# A minibinder against a bacterial DUF3347 domain-containing protein

The target is a bacterial DUF3347 domain-containing protein.

Target sequence: MKKILLLSILTILISCSSAQKSTECLSDKDKDFKIHWGKIIKGDMKGNNYTLTSDRKIHKGATQSNTVEGDLIATIEDAEAFCSFYSDLMNVMLRIQSLHVPADTNHFIEFINPGMNYKFRAMWNPNHDNQGNREFKAIYKRLEEFISVNQSTN

Starting binder: DLFEEIKRILRMPKREQMAPLRRALRRAEEMGPRGMKARHKVLRLMFDLRQKHRKLEDAVDKLAQ

Predicted starting complex, target first:
């Protein structure tokens, strides 16, 4: 029977598809990374926070319990757009070690990557525009755009 | 070729690598889309270098205790 050849071809195709579907800019060190971002209003981020993970999925907030990942609201389908974003974020994090400017309303970005033993946090007043927060405002806007572009359309 | 430049940088002592990696980063950025793979490689190398330096400092601090 020539089914062994068909199985071998199928195995190769499955392997190639897995490699082609993987996000090329991520390595095993990135498998557990998390980008957590959103708004803090009078110290509360409930319902105003999001998480992007290595599978390019975006979840909105957690339930009241905080032990459950929030609702899946988008998947970034364009792996090259994600990789461009990830590289830009890495560049910002290399130049700026942290930002902490408390206000009544804050935007924040938090990057956690256990595989790199790395954590980064920026928090700023979205109503101000200065040299210290411009790059984070731009990153935050791109994160919002991933949601708007990748949500279901009518 | 930028990848050959990166290879040359990696043969240098680690303490001397950051400045030329920053220059390679700007060169990759000037290439636009064609430079994106090199740009990511350089950024990853810069992170790895910084994290290794941090681990050494932490280990020295613990030994001093």

All structures here are computed, and each mutation's effect is inferred from the predicted interface, not measured.

## The charged contacts of the binder's third helix

Trial 1 mutates the binder's Arg39 to His and is predicted to weaken binding greatly. In the starting design, the arginine rests against the target's Ser87 and forms a salt bridge with its Asp88. The mutant cannot be placed reliably on the target, perhaps because histidine is shorter and mostly uncharged. The starting design remains the template, meaning the best design so far, on which each new mutation is made and judged.

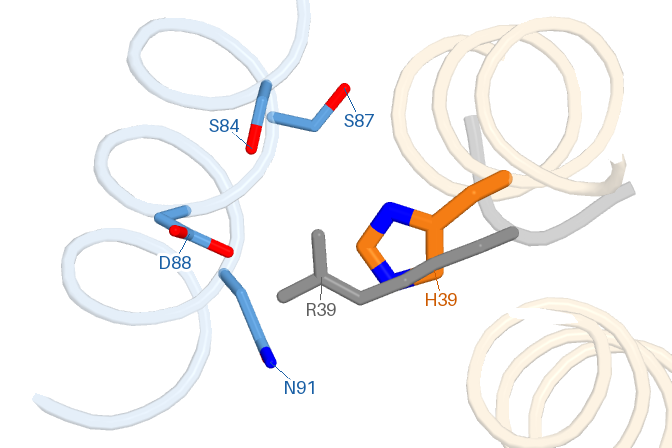
Arg39 to His, with the old side chain in gray, the new one in orange, and target residues, including Ser87 and Asp88, in blue. These views use one predicted model apiece and draw its polar contacts as dashes; only those that persist from model to model count as bonds in the text.

In trial 2, Asp48 to Glu leaves predicted binding about the same. Either acid pairs with the target's Lys29, so the extra length seems to matter little. The binder's Gln51 gains contact with the target's Tyr118, to no clear benefit, and the template keeps Asp48.

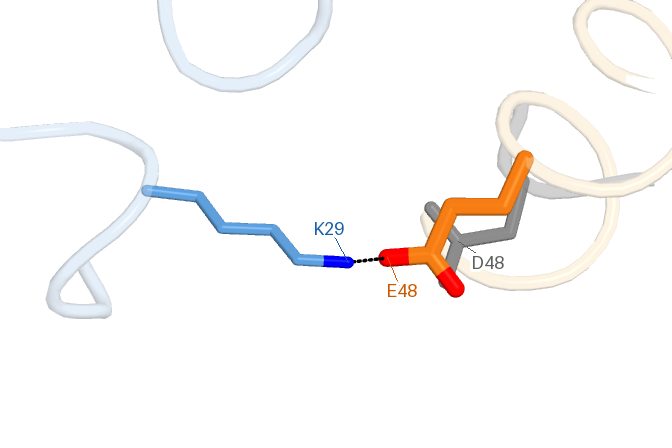
Asp48 to Glu, beside the target's Lys29.

Arg44 to Ile, in trial 3, is predicted to weaken binding. Arginine forms a salt bridge with the target's Asp30, whereas isoleucine only grazes Ser27, Asp30 and Met90. A hydrocarbon side chain offers the acid no polar partner, which probably explains the loss.

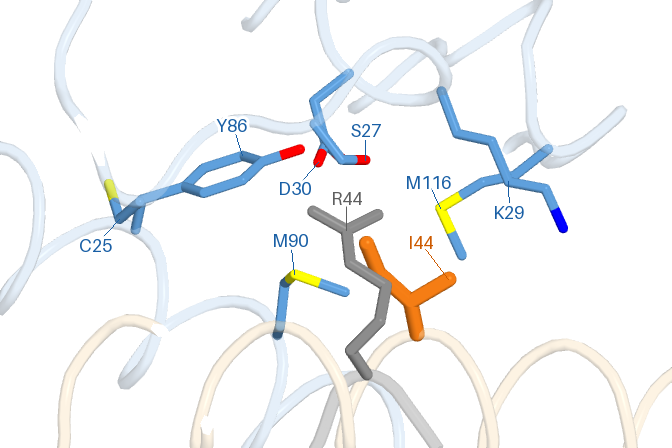
Arg44 to Ile, near the target's Ser27, Asp30 and Met90.

## The middle of the interface

Trial 4 changes Leu43 to Ala, and predicted binding weakens sharply. Leucine lies against Ser87, Met90 and Asn91 on a target helix. With alanine, no dependable bound arrangement emerges, suggesting that a methyl group cannot fill the space leucine occupies.

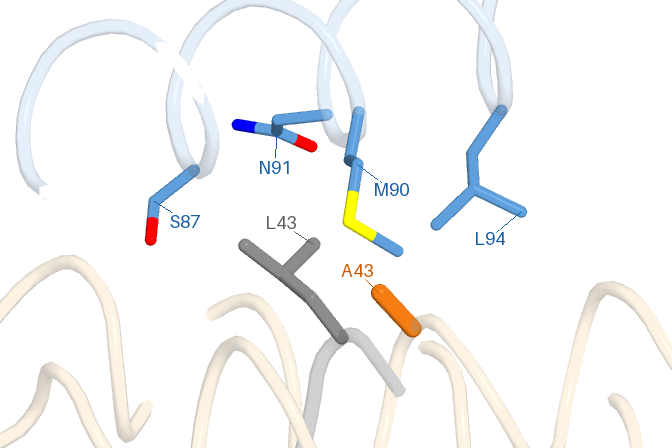
Leu43 to Ala, facing the target's Ser87, Met90 and Asn91.

With His40 to Asn, trial 5 is expected to weaken binding. Histidine touches the target's Cys25, Tyr86 and Met90, and hydrogen bonds to Ser87 and the Cys25 backbone. Asparagine retains only the Cys25 packing and the Ser87 bond. Elsewhere, the binder's Arg44 gains a hydrogen bond to the target's Ser27, while Asp48 loses its salt bridge. The smaller, polar side chain may cover this largely hydrophobic patch too poorly.

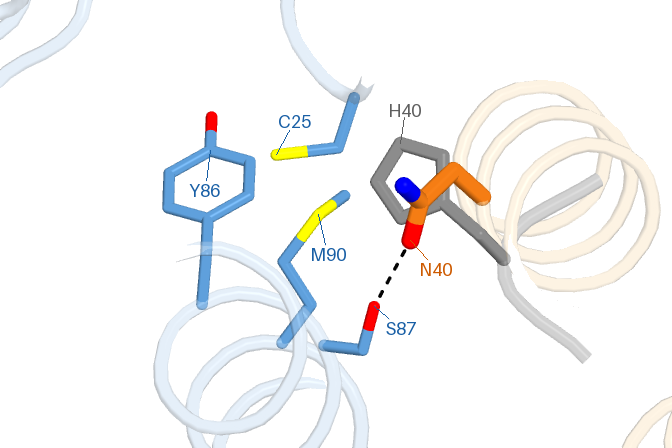
His40 to Asn, among the target's Cys25, Tyr86, Ser87 and Met90.

Trial 6, His40 to Ile, is predicted to strengthen binding. Isoleucine sits against the target's Cys25 and Tyr86, giving up histidine's hydrogen bonds and its Met90 contact, while the binder's Arg39 gains a hydrogen bond to the target's Ser87. Nonpolar packing appears to be worth more here than hydrogen bonding, plausibly because polar groups must shed water to enter an interface. Ile40 joins the template.

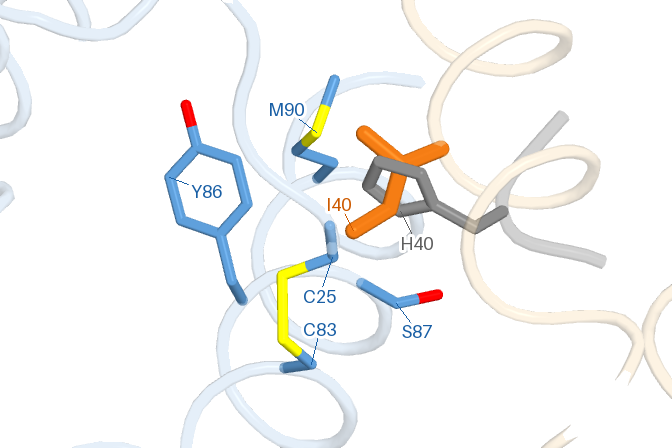
His40 to Ile, with the target's Cys25, Tyr86 and Ser87.

In trial 7, Leu43 to Ile weakens predicted binding considerably. Isoleucine still meets the target's Ser87 and Met90 but no longer Asn91, which instead hydrogen bonds to the binder's Glu29. The binder's Ile40 also loses contact with the target's Tyr86, as does Arg44 with the target's Met116. Since the side chains are isomers, shape is the likely cause: branching closer to the backbone may disturb how the helix sits.

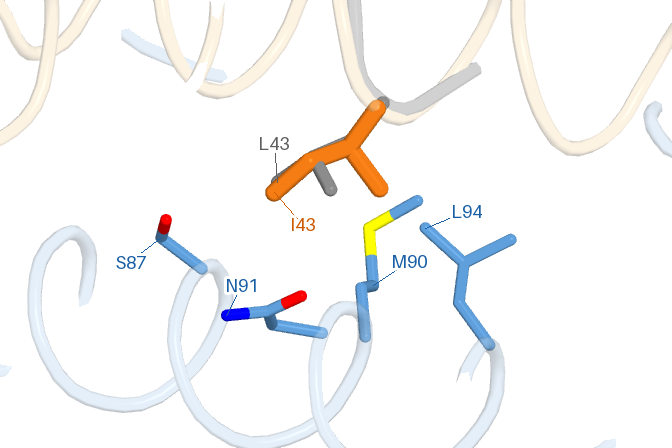
Leu43 to Ile, opposite the target's Ser87, Met90 and Asn91.

Trial 8 takes Leu43 to Trp, and binding is predicted to be far weaker. Where leucine fits against the target's Ser87, Met90 and Asn91, tryptophan yields no trustworthy complex. Its rings are probably too bulky, so hydrophobicity alone seems insufficient here.

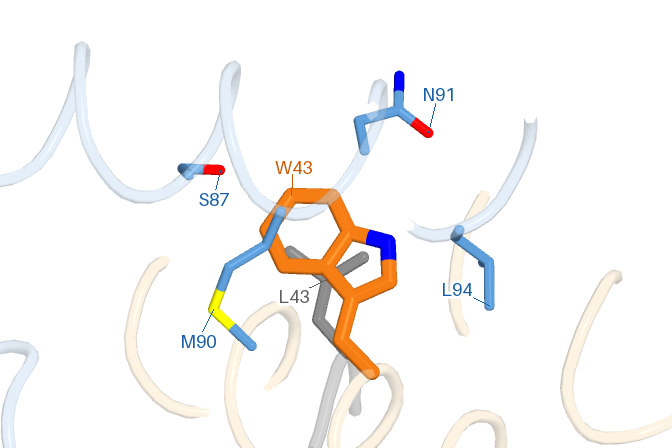
Leu43 to Trp, near the target's Ser87, Met90, Asn91 and Leu94.

## Around the binder's Arg44

Lys41 to Asp, in trial 9, is predicted to strengthen binding. Neither residue touches the target consistently, although the binder's Lys37 now settles against the target's Cys25. The charge reversal could act indirectly, but the contacts do not establish a cause. Asp41 is carried forward in the template alongside Ile40.

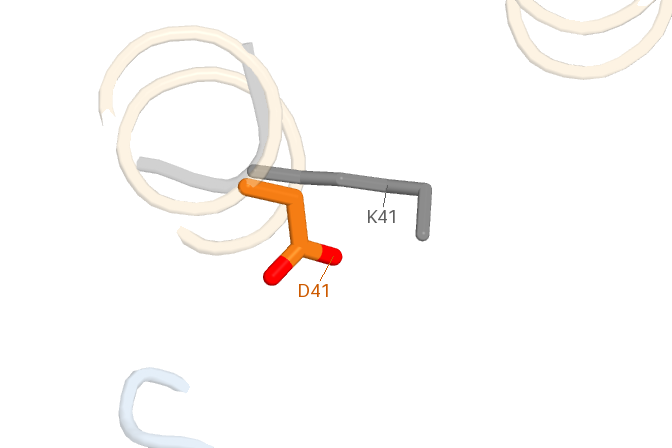
Lys41 to Asp, with no target residue close enough to be drawn.

Trial 10 mutates Arg44 to Ser, with essentially no change in predicted binding. In the template, arginine hydrogen bonds to the target's Ser27, lies along Lys29 and Met116, and pairs with Asp30. Serine hydrogen bonds to both Ser27 and Asp30, which may make up for the missing charge. Meanwhile, the binder's Asp48 picks up a salt bridge to the target's Lys29, and Ile40 loses a contact with the target's Ser87. The template retains Arg44.

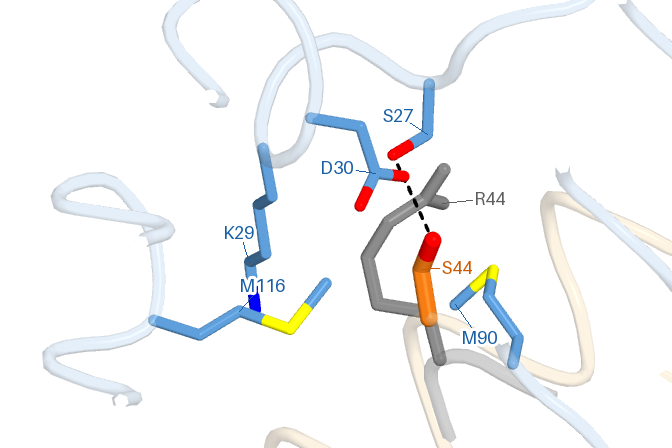
Arg44 to Ser, beside the target's Ser27, Lys29 and Asp30.

## Along the target helix from Cys83 to Leu94

In trial 11, Phe47 to Tyr is predicted to weaken binding. Both rings nestle among the target's Met90, Met93, Leu94, Met116 and Tyr118, and tyrosine adds hydrogen bonds to the backbone of Met90 and Leu94. The binder's Arg50 gains contact with the target's Gln97 but loses its hydrogen bond to Tyr118. Fitting a hydroxyl into this hydrophobic pocket may cost more than the new bonds return.

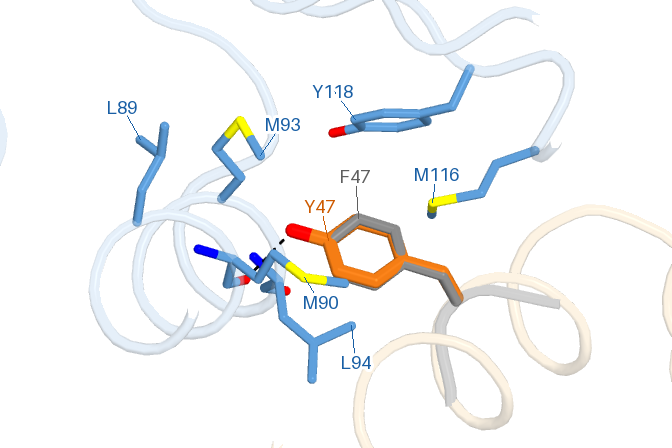
Phe47 to Tyr, among the target's Met90, Met93, Leu94, Met116 and Tyr118.

Trial 12 changes Leu43 to His and greatly weakens predicted binding. Histidine keeps leucine's contacts with the target's Ser87, Met90 and Asn91 and also reaches Leu94, so contacts alone do not explain the result. A flat, polar ring may touch the same neighbors without matching leucine's fit.

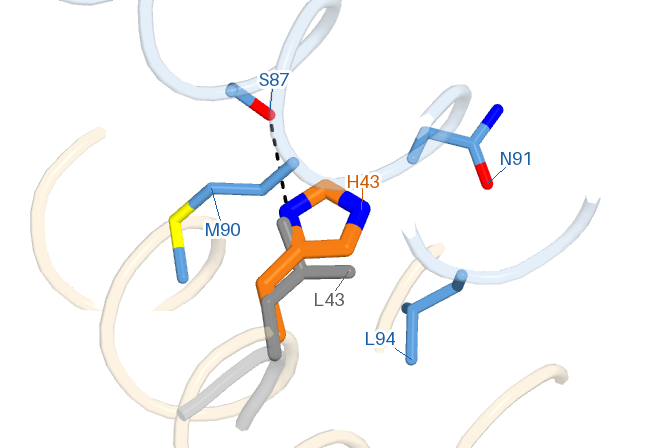
Leu43 to His, facing the target's Ser87, Met90, Asn91 and Leu94.

For Met36 to Gly, in trial 13, the prediction is weaker binding. Methionine covers the target's Cys83 and Ser84, while glycine makes no lasting contact. The binder's Arg44 also loses its hold on the target's Ser27 and Met116. Lost packing is a plausible cause, and glycine's flexibility may loosen the helix as well.

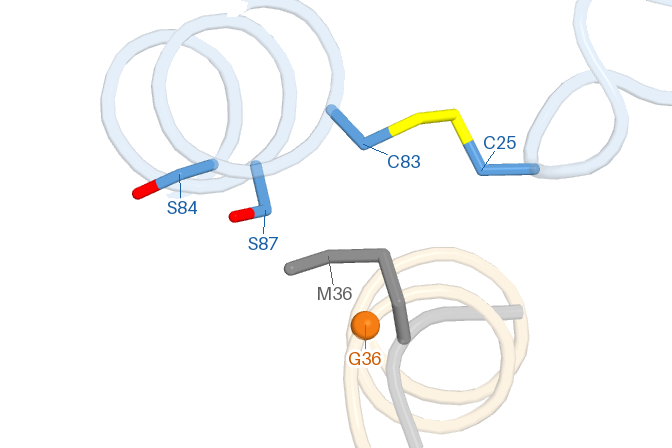
Met36 to Gly, near the target's Cys83 and Ser84.

Trial 14, Arg50 to Gln, leaves modelled binding roughly unchanged. Arginine leans on the target's Leu94 and hydrogen bonds to Tyr118 and the backbone of Met93 and Leu94. Glutamine preserves only the Leu94 backbone bond, which suggests that the other interactions add little overall. Arg50 stays in the template.

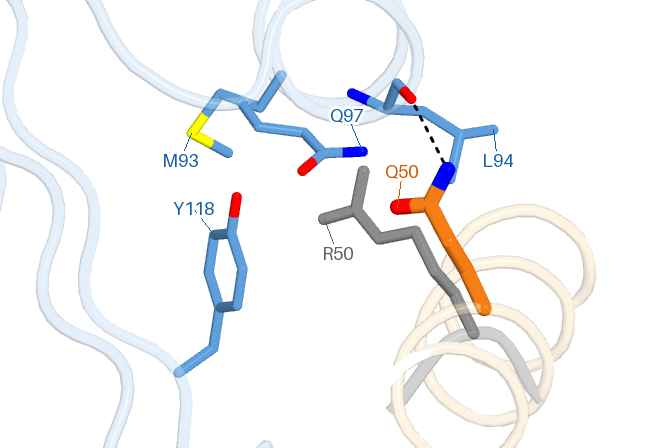
Arg50 to Gln, beside the target's Met93, Leu94 and Tyr118.

## The target's aspartates and hydrophobic patches

Arg39 to Tyr, in trial 15, is expected to weaken binding. Arginine's hydrogen bond to the target's Ser87 and salt bridge with Asp88 give way to packing against Ser87 and a hydrogen bond to Asn91. Together with the histidine result, this suggests that a flexible, positive side chain suits the site better than a ring.

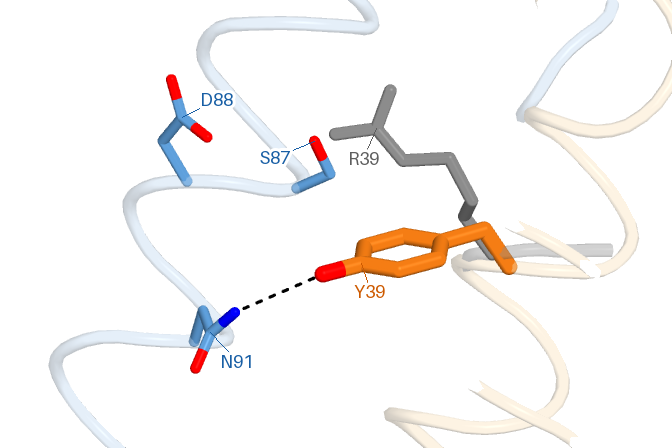
Arg39 to Tyr, with the target's Ser87, Asp88 and Asn91.

Trial 16 mutates Arg44 to Tyr, and predicted binding weakens. Tyrosine hydrogen bonds to the target's Asp30 and touches Met90 and Met116, but the salt bridge, the Ser27 bond and the Lys29 contact disappear. Arginine and serine each engage both Ser27 and Asp30, so that pairing may matter more than added bulk.

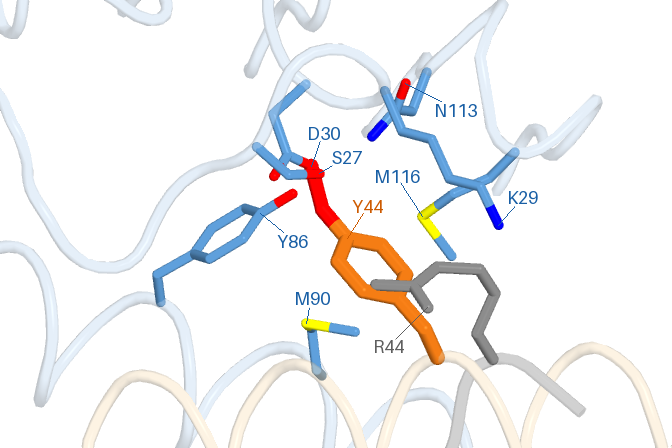
Arg44 to Tyr, near the target's Ser27, Asp30, Met90 and Met116.

In trial 17, Phe47 to Leu is predicted to strengthen binding. Leucine meets the same target residues as phenylalanine, namely Met90, Met93, Leu94, Met116 and Tyr118. The binder's Arg50 gains contact with the target's Gln97, this time keeping its bond to Tyr118. A smaller nonpolar side chain may settle more comfortably into the pocket, and Leu47 enters the template.

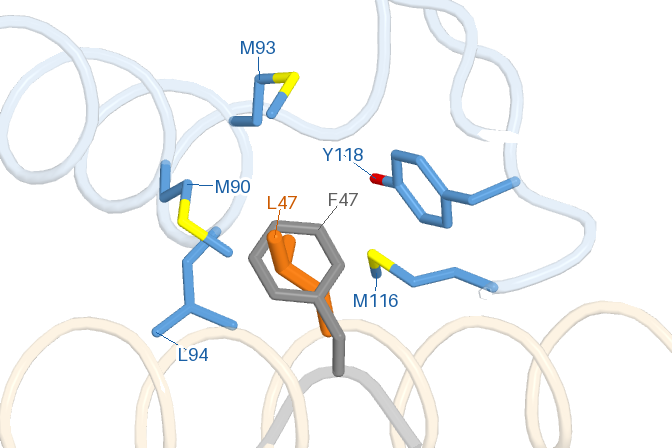
Phe47 to Leu, among the target's Met90, Met93, Leu94, Met116 and Tyr118.

Trial 18 changes Ile40 to Lys and is predicted to weaken binding severely. Isoleucine rests on the target's Cys25, Tyr86 and Ser87, whereas the lysine variant cannot be positioned with any certainty. Burying a charge on this patch is probably costly, and the template keeps Ile40.

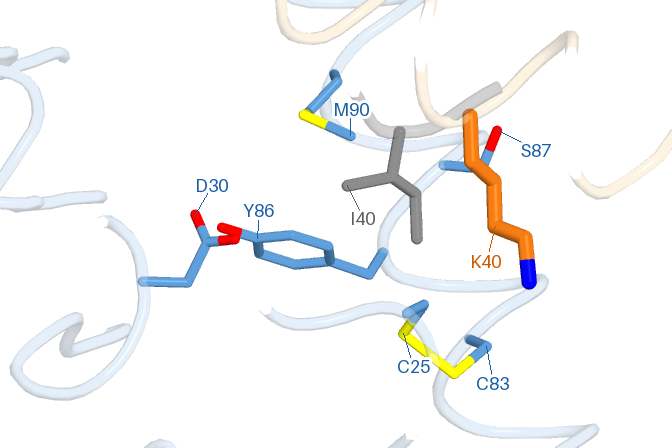
Ile40 to Lys, facing the target's Cys25, Tyr86 and Ser87.

## The interface as a whole

The best design combines His40 to Ile, Lys41 to Asp and Phe47 to Leu. Its interface is modelled with confidence, and it is predicted to bind far more strongly than the starting design.

Final binder: DLFEEIKRILRMPKREQMAPLRRALRRAEEMGPRGMKARIDVLRLMLDLRQKHRKLEDAVDKLAQ

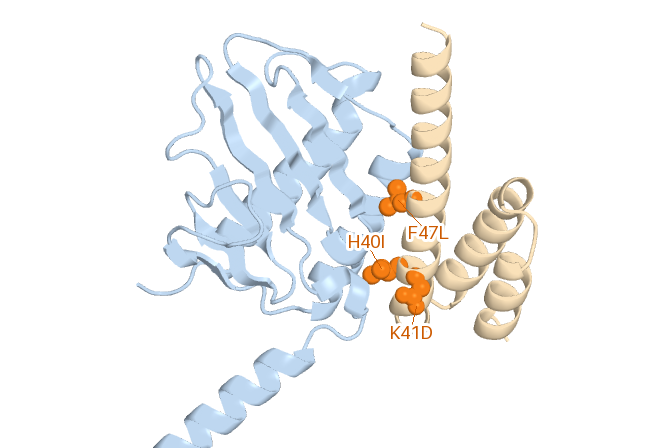
The final complex, with the target in pale blue, the binder in pale orange, and side chains that differ from the start as orange spheres.

The predictions favor a hydrophobic stripe along the binder's third helix. Met36 covers the target's Cys83 and Ser84, Ile40 meets its Cys25 and Tyr86, Leu43 lies against its Ser87, Met90 and Asn91, and Leu47 fills its methionine-rich pocket. Position 43 looks especially demanding, since alanine, isoleucine, tryptophan and histidine all fall far short of leucine.

Beside this stripe, the predictions favor arginine at binder position 39, near the target's Ser87 and Asp88, although the final model shows only the Ser87 bond. Position 44 accepts arginine or serine as a partner for the target's Ser27 and Asp30, and position 50 accepts arginine or glutamine to bond with the target's backbone. Either acid serves at 48, and aspartate is preferred to lysine at 41 for reasons that remain unclear.

The changes to avoid, on this computed evidence, are replacing Leu43, stripping the side chain from 36, placing a ring at 39, putting asparagine or lysine at 40, using isoleucine or tyrosine at 44, and bringing tyrosine's hydroxyl into the pocket at 47.